Interviewer: What is the target?

Designer: It is Alba, a DNA- and RNA-binding protein from the archaeal group Nitrososphaerota. The site is a largely helical surface, bordered by a loop and strands. All structures and binding changes here are a model's predictions, not experimental observations.

Interviewer: The target sequence is MSSEASEVKESEVKESEVKESEVKESNRDAGGTRDTIFIGKKPLMAYVTATLIQLASIPKVSIKARGMSIGRAVDVAQIISRKTENAGYTIGDIKIGSESLESKDGRQRNVSTIDIEVKRT

The starting design, a helical minibinder, is NEDEEEIERKFLALLDKLIKAIEDFRKKMKKLAKSGLSAKEKKRERRKLRRSFEKELKKFEKAFEKIMRQFQHQ

Modelled complex:
């Protein structure tokens, strides 16, 4: 099926990938790079969708979140794990940490972070 | 609200289709790797499979964007 459709030259694909990364940065911080998804305020299923699409092209993706969004990152990872158990993806390393941020009032505050790896087996 | 439920239902159905497409692609790649084709033929066929799958992914991206726009109107 569709083997004839693959005769099109592939030179255009590389340029679109570069433009894609630039668009993400101009819009929001929610993807920084292709292999990383930052969890923000969008519906959880938007993050699930974005992560699955990246995993179709690359072997692992990092789901990152800070503070109040950490629970949402865990939810996204769990949805992906359940939906892809027959496609050969699994949750890999999970790292927790802290970032020091400067508030508008000049104070330093610590914010918890998480990095959840989802990878091809 | 019926409209919100219908939109969610469409989103989940599309997500399930994406998952099945990914599973199918990976099965095809495994089957090709185990085939008796030559190394040159395997490389050619892998390229065809990847290109076809990438076109399918673009269709999924557009469909998800359309549904996400409907969520924003809620």
């Amino acid at each position: 099926m569709s083997s004839e459709a693959s005769e099109v030259k592939e030179s255009e694909v590389k340029e679109s990938e570069v433009k894609e990364s630039e668009v993400k940065e101009s819009n929001r911080d929610a993807g920084g790079t292709r292999d990383t998804i930052f969890i923000g305020k969008k519906p959880l299923m938007a993050y699930v969708t974005a992560t699955l699409i990246q995993l179709a092209s690359i072997p692992k993706v990092s789901i990152k979140a800070r503070g109040m969004s950490i629970g949402r990152a865990v939810d996204v990872a769990q949805i992906i794990s359940r939906k892809t158990e027959n496609a050969g993806y699994t949750i890999g390393d999970i790292k927790i940490g802290s970032e020091s941020l400067e508030s508008k009032d000049g104070r330093q505050r610590n914010v918890s972070t998480i990095d959840i790896e989802v990878k091809r087996t | 609200n019926e409209d919100e439920e219908e939109i969610e239902r469409k989103f989940l159905a599309l997500l399930d289709k994406l998952i099945k497409a990914i599973e199918d692609f990976r099965k095809k790649m495994k089957k090709l790797a185990k085939s008796g084709l030559s190394a040159k033929e395997k490389k050619r066929e892998r390229r065809k499979l990847r290109r076809s799958f990438e076109k399918e992914l673009k269709k999924f991206e557009k469909a998800f964007e359309k549904i996400m726009r409907q969520f924003q109107h809620q």

How do they meet?

Designer: The binder's first helix lies against target M45, A56, K83, A87, Y89 and R120, with binder D16 forming a salt bridge to K83. Its second helix covers target P43, T49, I53 and A56. Each mutant is compared with the template, the best design up to that point.

Interviewer: What does L12->F do in the first helix?

Designer: Predicted affinity is essentially unchanged, so the template stays. Binder L12 only grazes target M45, whereas phenylalanine rests against both M45 and K83. The binder shifts, and its M68 also reaches M45, but the extra contact brings no clear benefit.

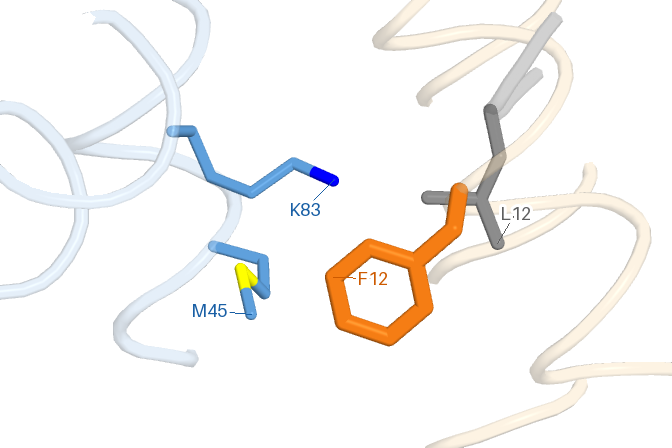
L12->F beside target M45 and K83, with the old side chain gray, the new one orange and target residues blue. Throughout, dashed lines are the polar contacts of just the one model drawn; the description keeps to bonds found in a majority of the models.

Interviewer: And R26->W, farther along that helix?

Designer: That gives a predicted gain and becomes the template. Binder R26 hydrogen-bonds to the backbone of target A87, but lies against target R120, another positive charge. Tryptophan keeps the R120 contact without the charge and hydrogen-bonds to target Y89. Relieving repulsion may help, though the whole binder also moves: its L18 picks up target L52 and its F64 target A46, while its I22 leaves target A56.

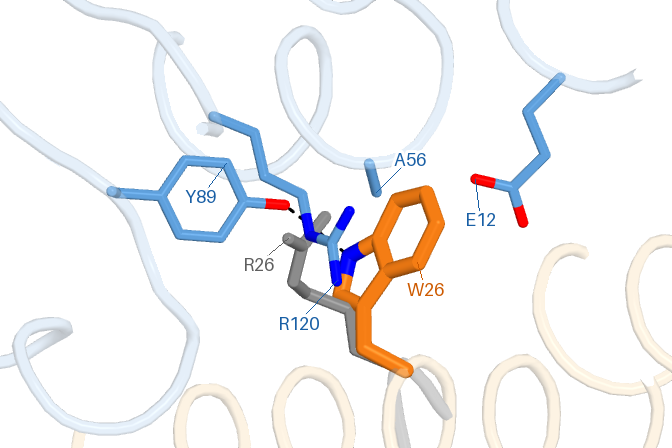
R26->W with target A56, Y89 and R120, the old binder overlaid on the new pose.

Interviewer: What about F64->Y in the second helix?

Designer: Predicted affinity increases sharply, and this substitution is carried forward. Phenylalanine sits on target M45, A46 and T49. Tyrosine covers A46, T49, A50 and I53, and hydrogen-bonds to the A46 backbone. Its hydroxyl plausibly anchors the ring while preserving hydrophobic contact. As the binder resettles, its E8, L14 and L18 also gain contacts with target M45, T49 and I53, respectively.

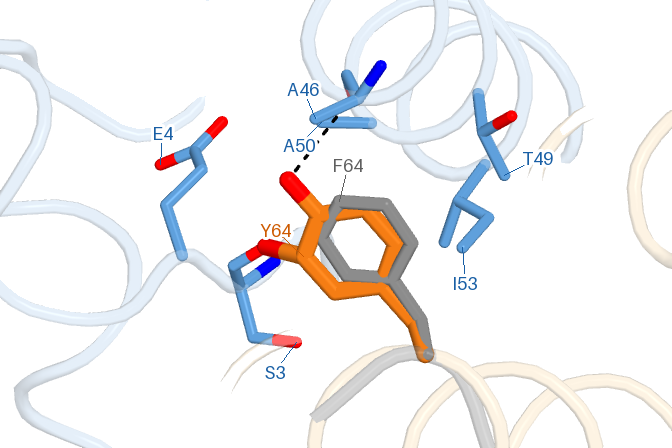
F64->Y with target A46, T49, A50 and I53, the old binder overlaid on the new pose.

Interviewer: How does I22->N fare?

Designer: It brings a large predicted loss, so isoleucine stays. In this template, binder I22 nestles against target L52, A56 and Y89. Asparagine offers only a hydrogen bond to Y89, probably a poor trade on such a nonpolar patch. The pose changes too, costing binder Y64 its backbone hydrogen bond and its contact with target I53.

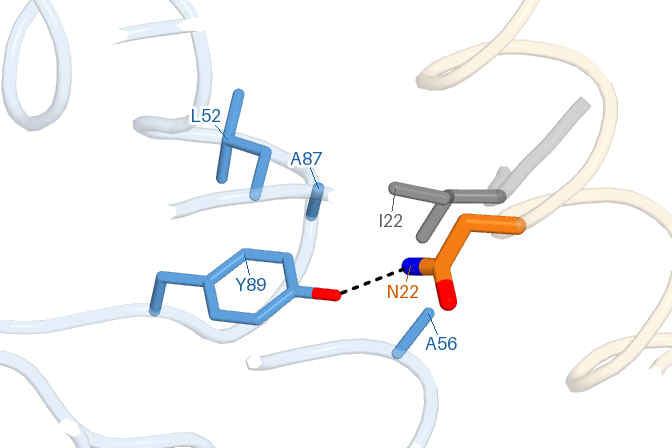
I22->N among target L52, A56, A87 and Y89.

Interviewer: And next door, E23->Y?

Designer: Predicted affinity decreases steeply, and the model cannot place the mutant reliably. Binder E23 merely brushes target N86 and A87, so its contacts don't explain the result. The template keeps glutamate.

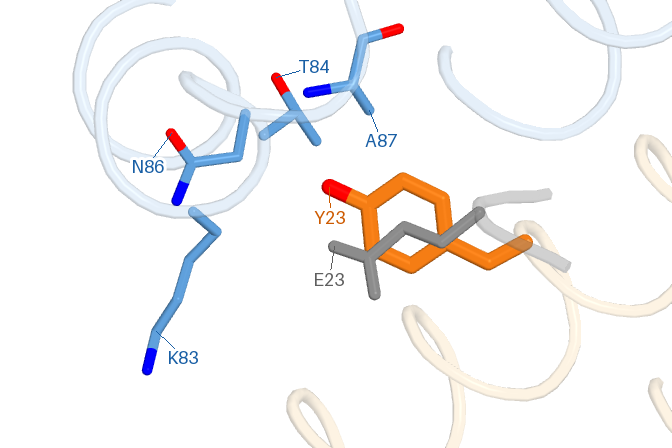
E23->Y near target K83, T84, N86 and A87.

Interviewer: What happens with F11->Q?

Designer: The predicted loss is large, and the substitution is dropped. Binder F11 lies on target M45 and A46, while the glutamine mutant has no trustworthy bound arrangement. A flexible polar side chain likely cannot replace the ring's broad hydrophobic face.

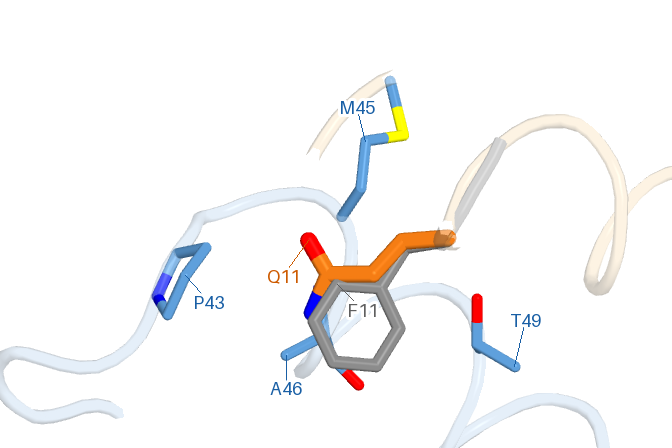
F11->Q with target P43, M45, A46 and T49, the mutant overlaid on the earlier pose.

Interviewer: What does L15->F do?

Designer: Predicted affinity increases, making this the new template. Binder L15 touches target V48 and K83. Phenylalanine keeps both and adds M45, T49, L52, I79 and I80. The larger ring seems to fill a mostly hydrophobic hollow more completely, although binder I19 loses contact with target L52 as the pose adjusts.

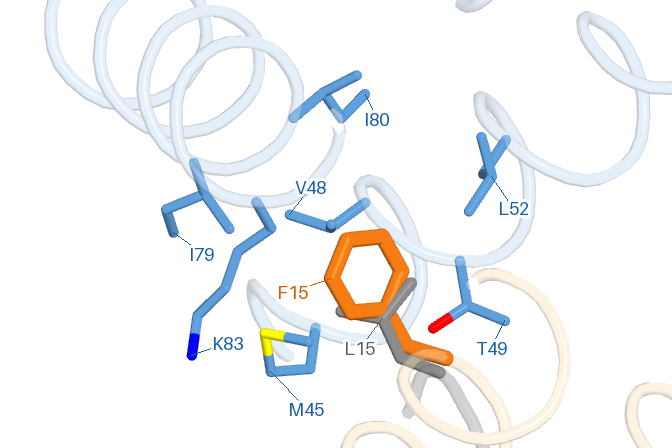
L15->F among target M45, V48, T49, L52, I79, I80 and K83.

Interviewer: What about reversing a charge with E61->R?

Designer: Predicted binding holds level, and the template keeps glutamate. Both side chains lean on target I53. Arginine adds a hydrogen bond to target S57 in a shifted pose, but such a bond may be worth little if water can serve equally well.

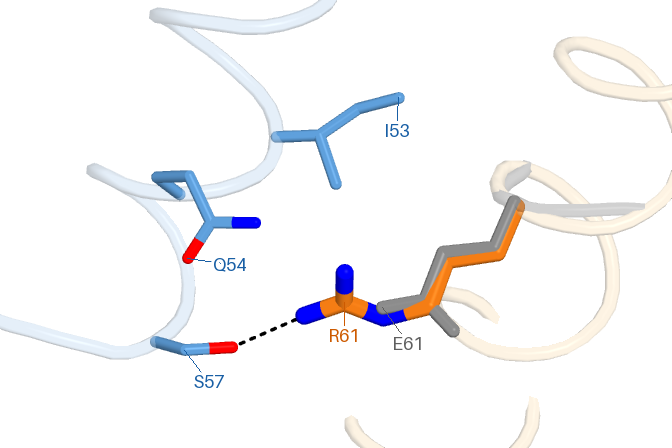
E61->R with target I53, Q54 and S57, the old binder overlaid on the new pose.

Interviewer: And M68->R?

Designer: There is a large predicted loss, so methionine remains. Binder M68 rests against target K42, and with arginine the complex becomes uncertain. Repulsion is a reasonable guess, since the substitution puts a positive charge beside a lysine.

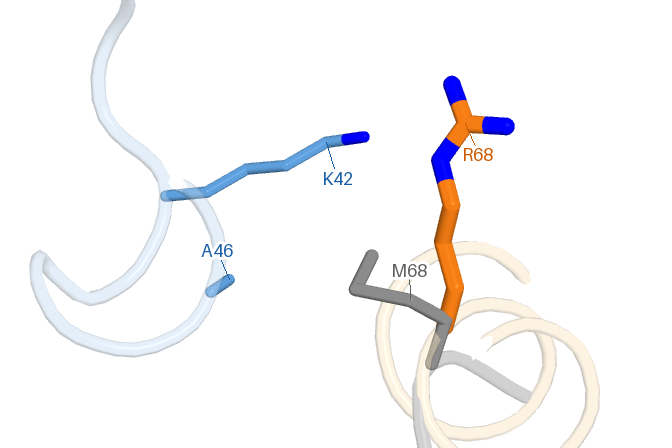
M68->R near target K42 and A46.

Interviewer: How does F53->Y compare with the template?

Designer: Predicted affinity is about the same, and it is not adopted. Either ring at binder position 53 contacts target A56, and tyrosine adds a hydrogen bond to that residue's backbone as the binder moves. The same chemistry helps at binder position 64, but here the ring reaches no new target residue, which may explain the difference.

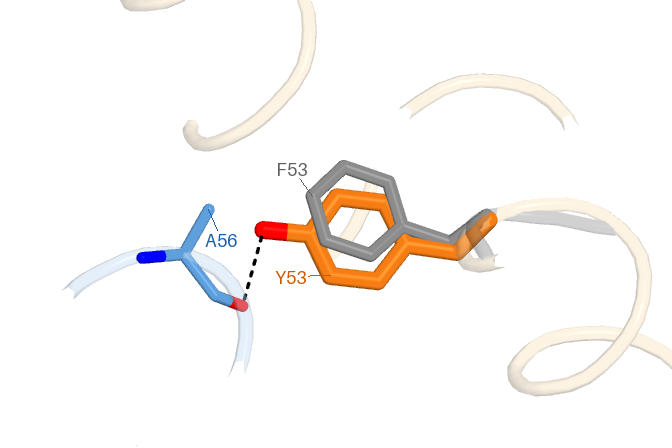
F53->Y beside target A56, the old binder overlaid on the new pose.

Interviewer: What comes of I19->L?

Designer: A predicted gain, and leucine joins the template. Binder I19 contacts target K83 and T84, whereas leucine contacts only T84. In the altered pose, binder D16 gains a salt bridge to K83, while binder F15 loses target I79 and I80. Leucine's different branching may leave K83 freer to pair with the aspartate, and leucine generally suits helices better.

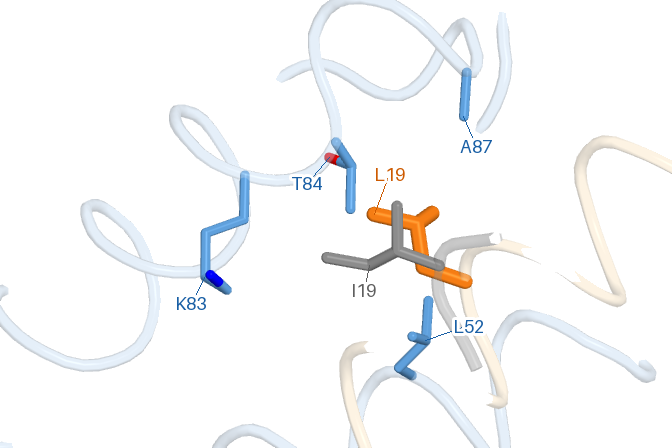
I19->L with target L52, K83, T84 and A87.

Interviewer: And E65->A?

Designer: No appreciable change is predicted, so the template stands. The pose shifts, but neither side chain at binder position 65 makes a lasting contact with the target, which fits a position outside the interface.

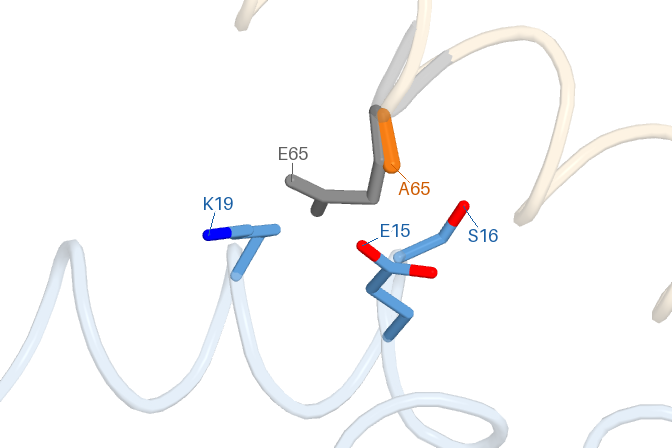
E65->A with target E15, S16 and K19, the old binder overlaid on the new pose.

Interviewer: What does E61->R do now that the template carries L19?

Designer: Once again it is neutral for predicted affinity and is set aside. Arginine retains the contact with target I53 and bonds to S57, with some movement of the binder. The sign of the charge seems to matter little here.

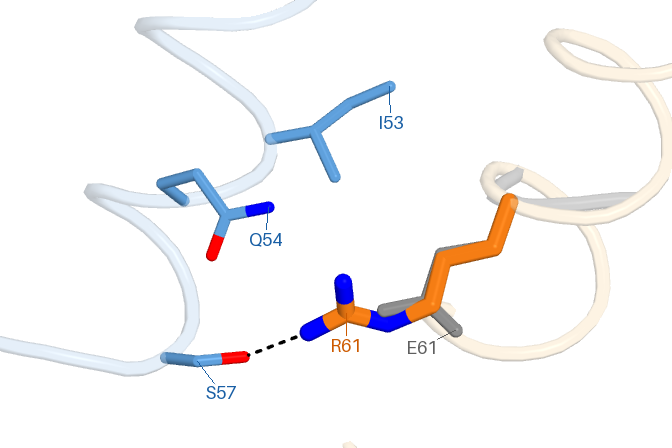
E61->R in the L19 template with target I53, Q54 and S57, the old binder overlaid on the new pose.

Interviewer: What about the reversion W26->R?

Designer: Predicted affinity stays roughly where it is, and tryptophan is retained. Binder W26 now contacts only target R120. Arginine brings back the like-charge pairing, but in a shifted pose it also lies against target Y89 and hydrogen-bonds to both Y89 and the A87 backbone. Those contacts may offset the repulsion, so tryptophan's earlier advantage appears to depend on the rest of the design.

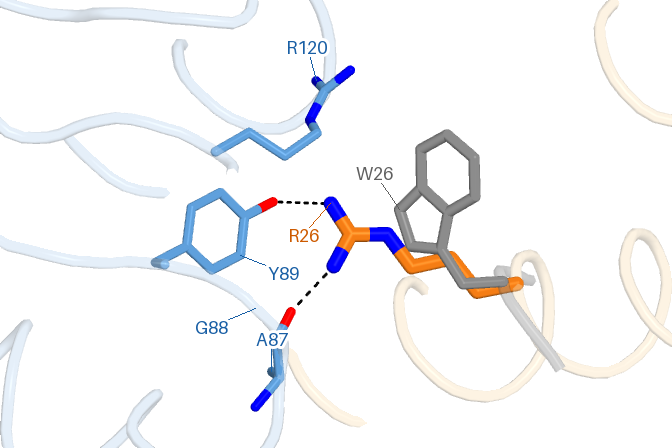
W26->R with target A87, G88, Y89 and R120.

Interviewer: And F71->W, near the binder's C-terminus?

Designer: It yields neither a clear predicted gain nor a loss, so phenylalanine stays. Both rings lie on target K42 and P43. The binder moves and its I7 reaches P43, but the bigger ring finds no new partner on this loop.

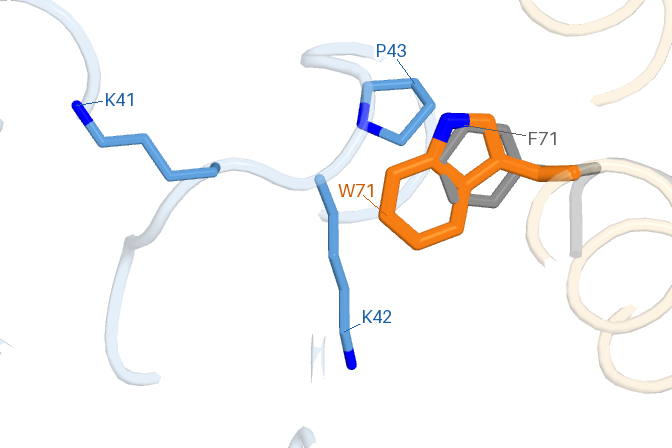
F71->W beside target K41, K42 and P43.

Interviewer: What does F15->Y do?

Designer: Predicted affinity decreases substantially, and the template is unchanged. Tyrosine keeps the ring's contacts with target M45, V48, L52 and K83 but loses T49. Binder E8 also loses its hydrogen bond to the target L44 backbone, and binder D16 its salt bridge to K83. The hollow that favors phenylalanine over leucine probably has no good place for a hydroxyl.

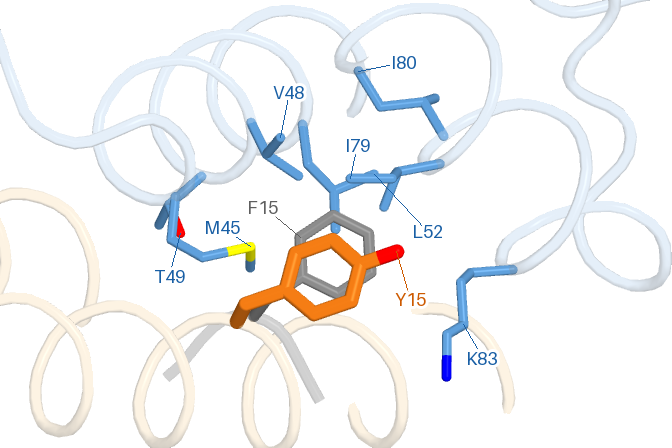
F15->Y among target M45, V48, T49, L52, I79, I80 and K83.

Interviewer: Which design is best overall?

Designer: The one carrying L15->F/I19->L/R26->W/F64->Y, with a large predicted gain over the start and a confidently modelled interface. Its sequence is NEDEEEIERKFLALFDKLLKAIEDFWKKMKKLAKSGLSAKEKKRERRKLRRSFEKELKKFEKAYEKIMRQFQHQ

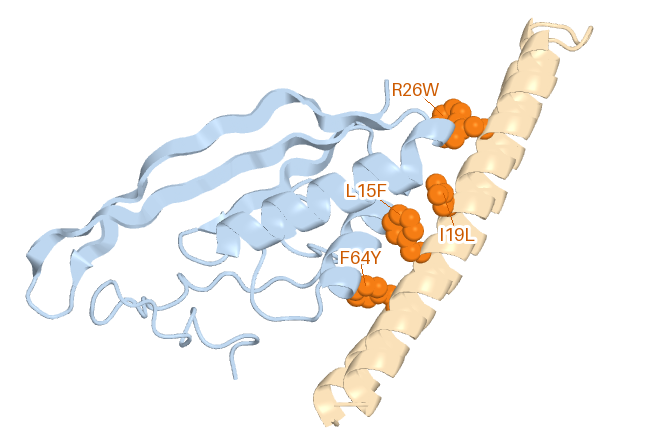
The final complex, with the target pale blue, the binder pale orange and side chains that differ from the start as orange spheres.

Interviewer: So what does this target want from a binder?

Designer: The predictions favor hydrophobic coverage of the target helix running from M45 to A56. On the binder, that means phenylalanine at 11, phenylalanine rather than leucine at 15, and isoleucine at 22. Tyrosine at 64 gives the largest predicted gain, combining ring contact with a hydrogen bond to the target A46 backbone. Leucine is preferred at binder position 19, alongside a salt bridge from binder D16 to target K83.

Binder position 26 accepts tryptophan or arginine in the final design, and the substitutions tried at 12, 53, 61, 65 and 71 make little difference. The predictions argue against polar amides at binder positions 11 and 22, tyrosine at 15 or 23, and arginine at 68 beside target K42.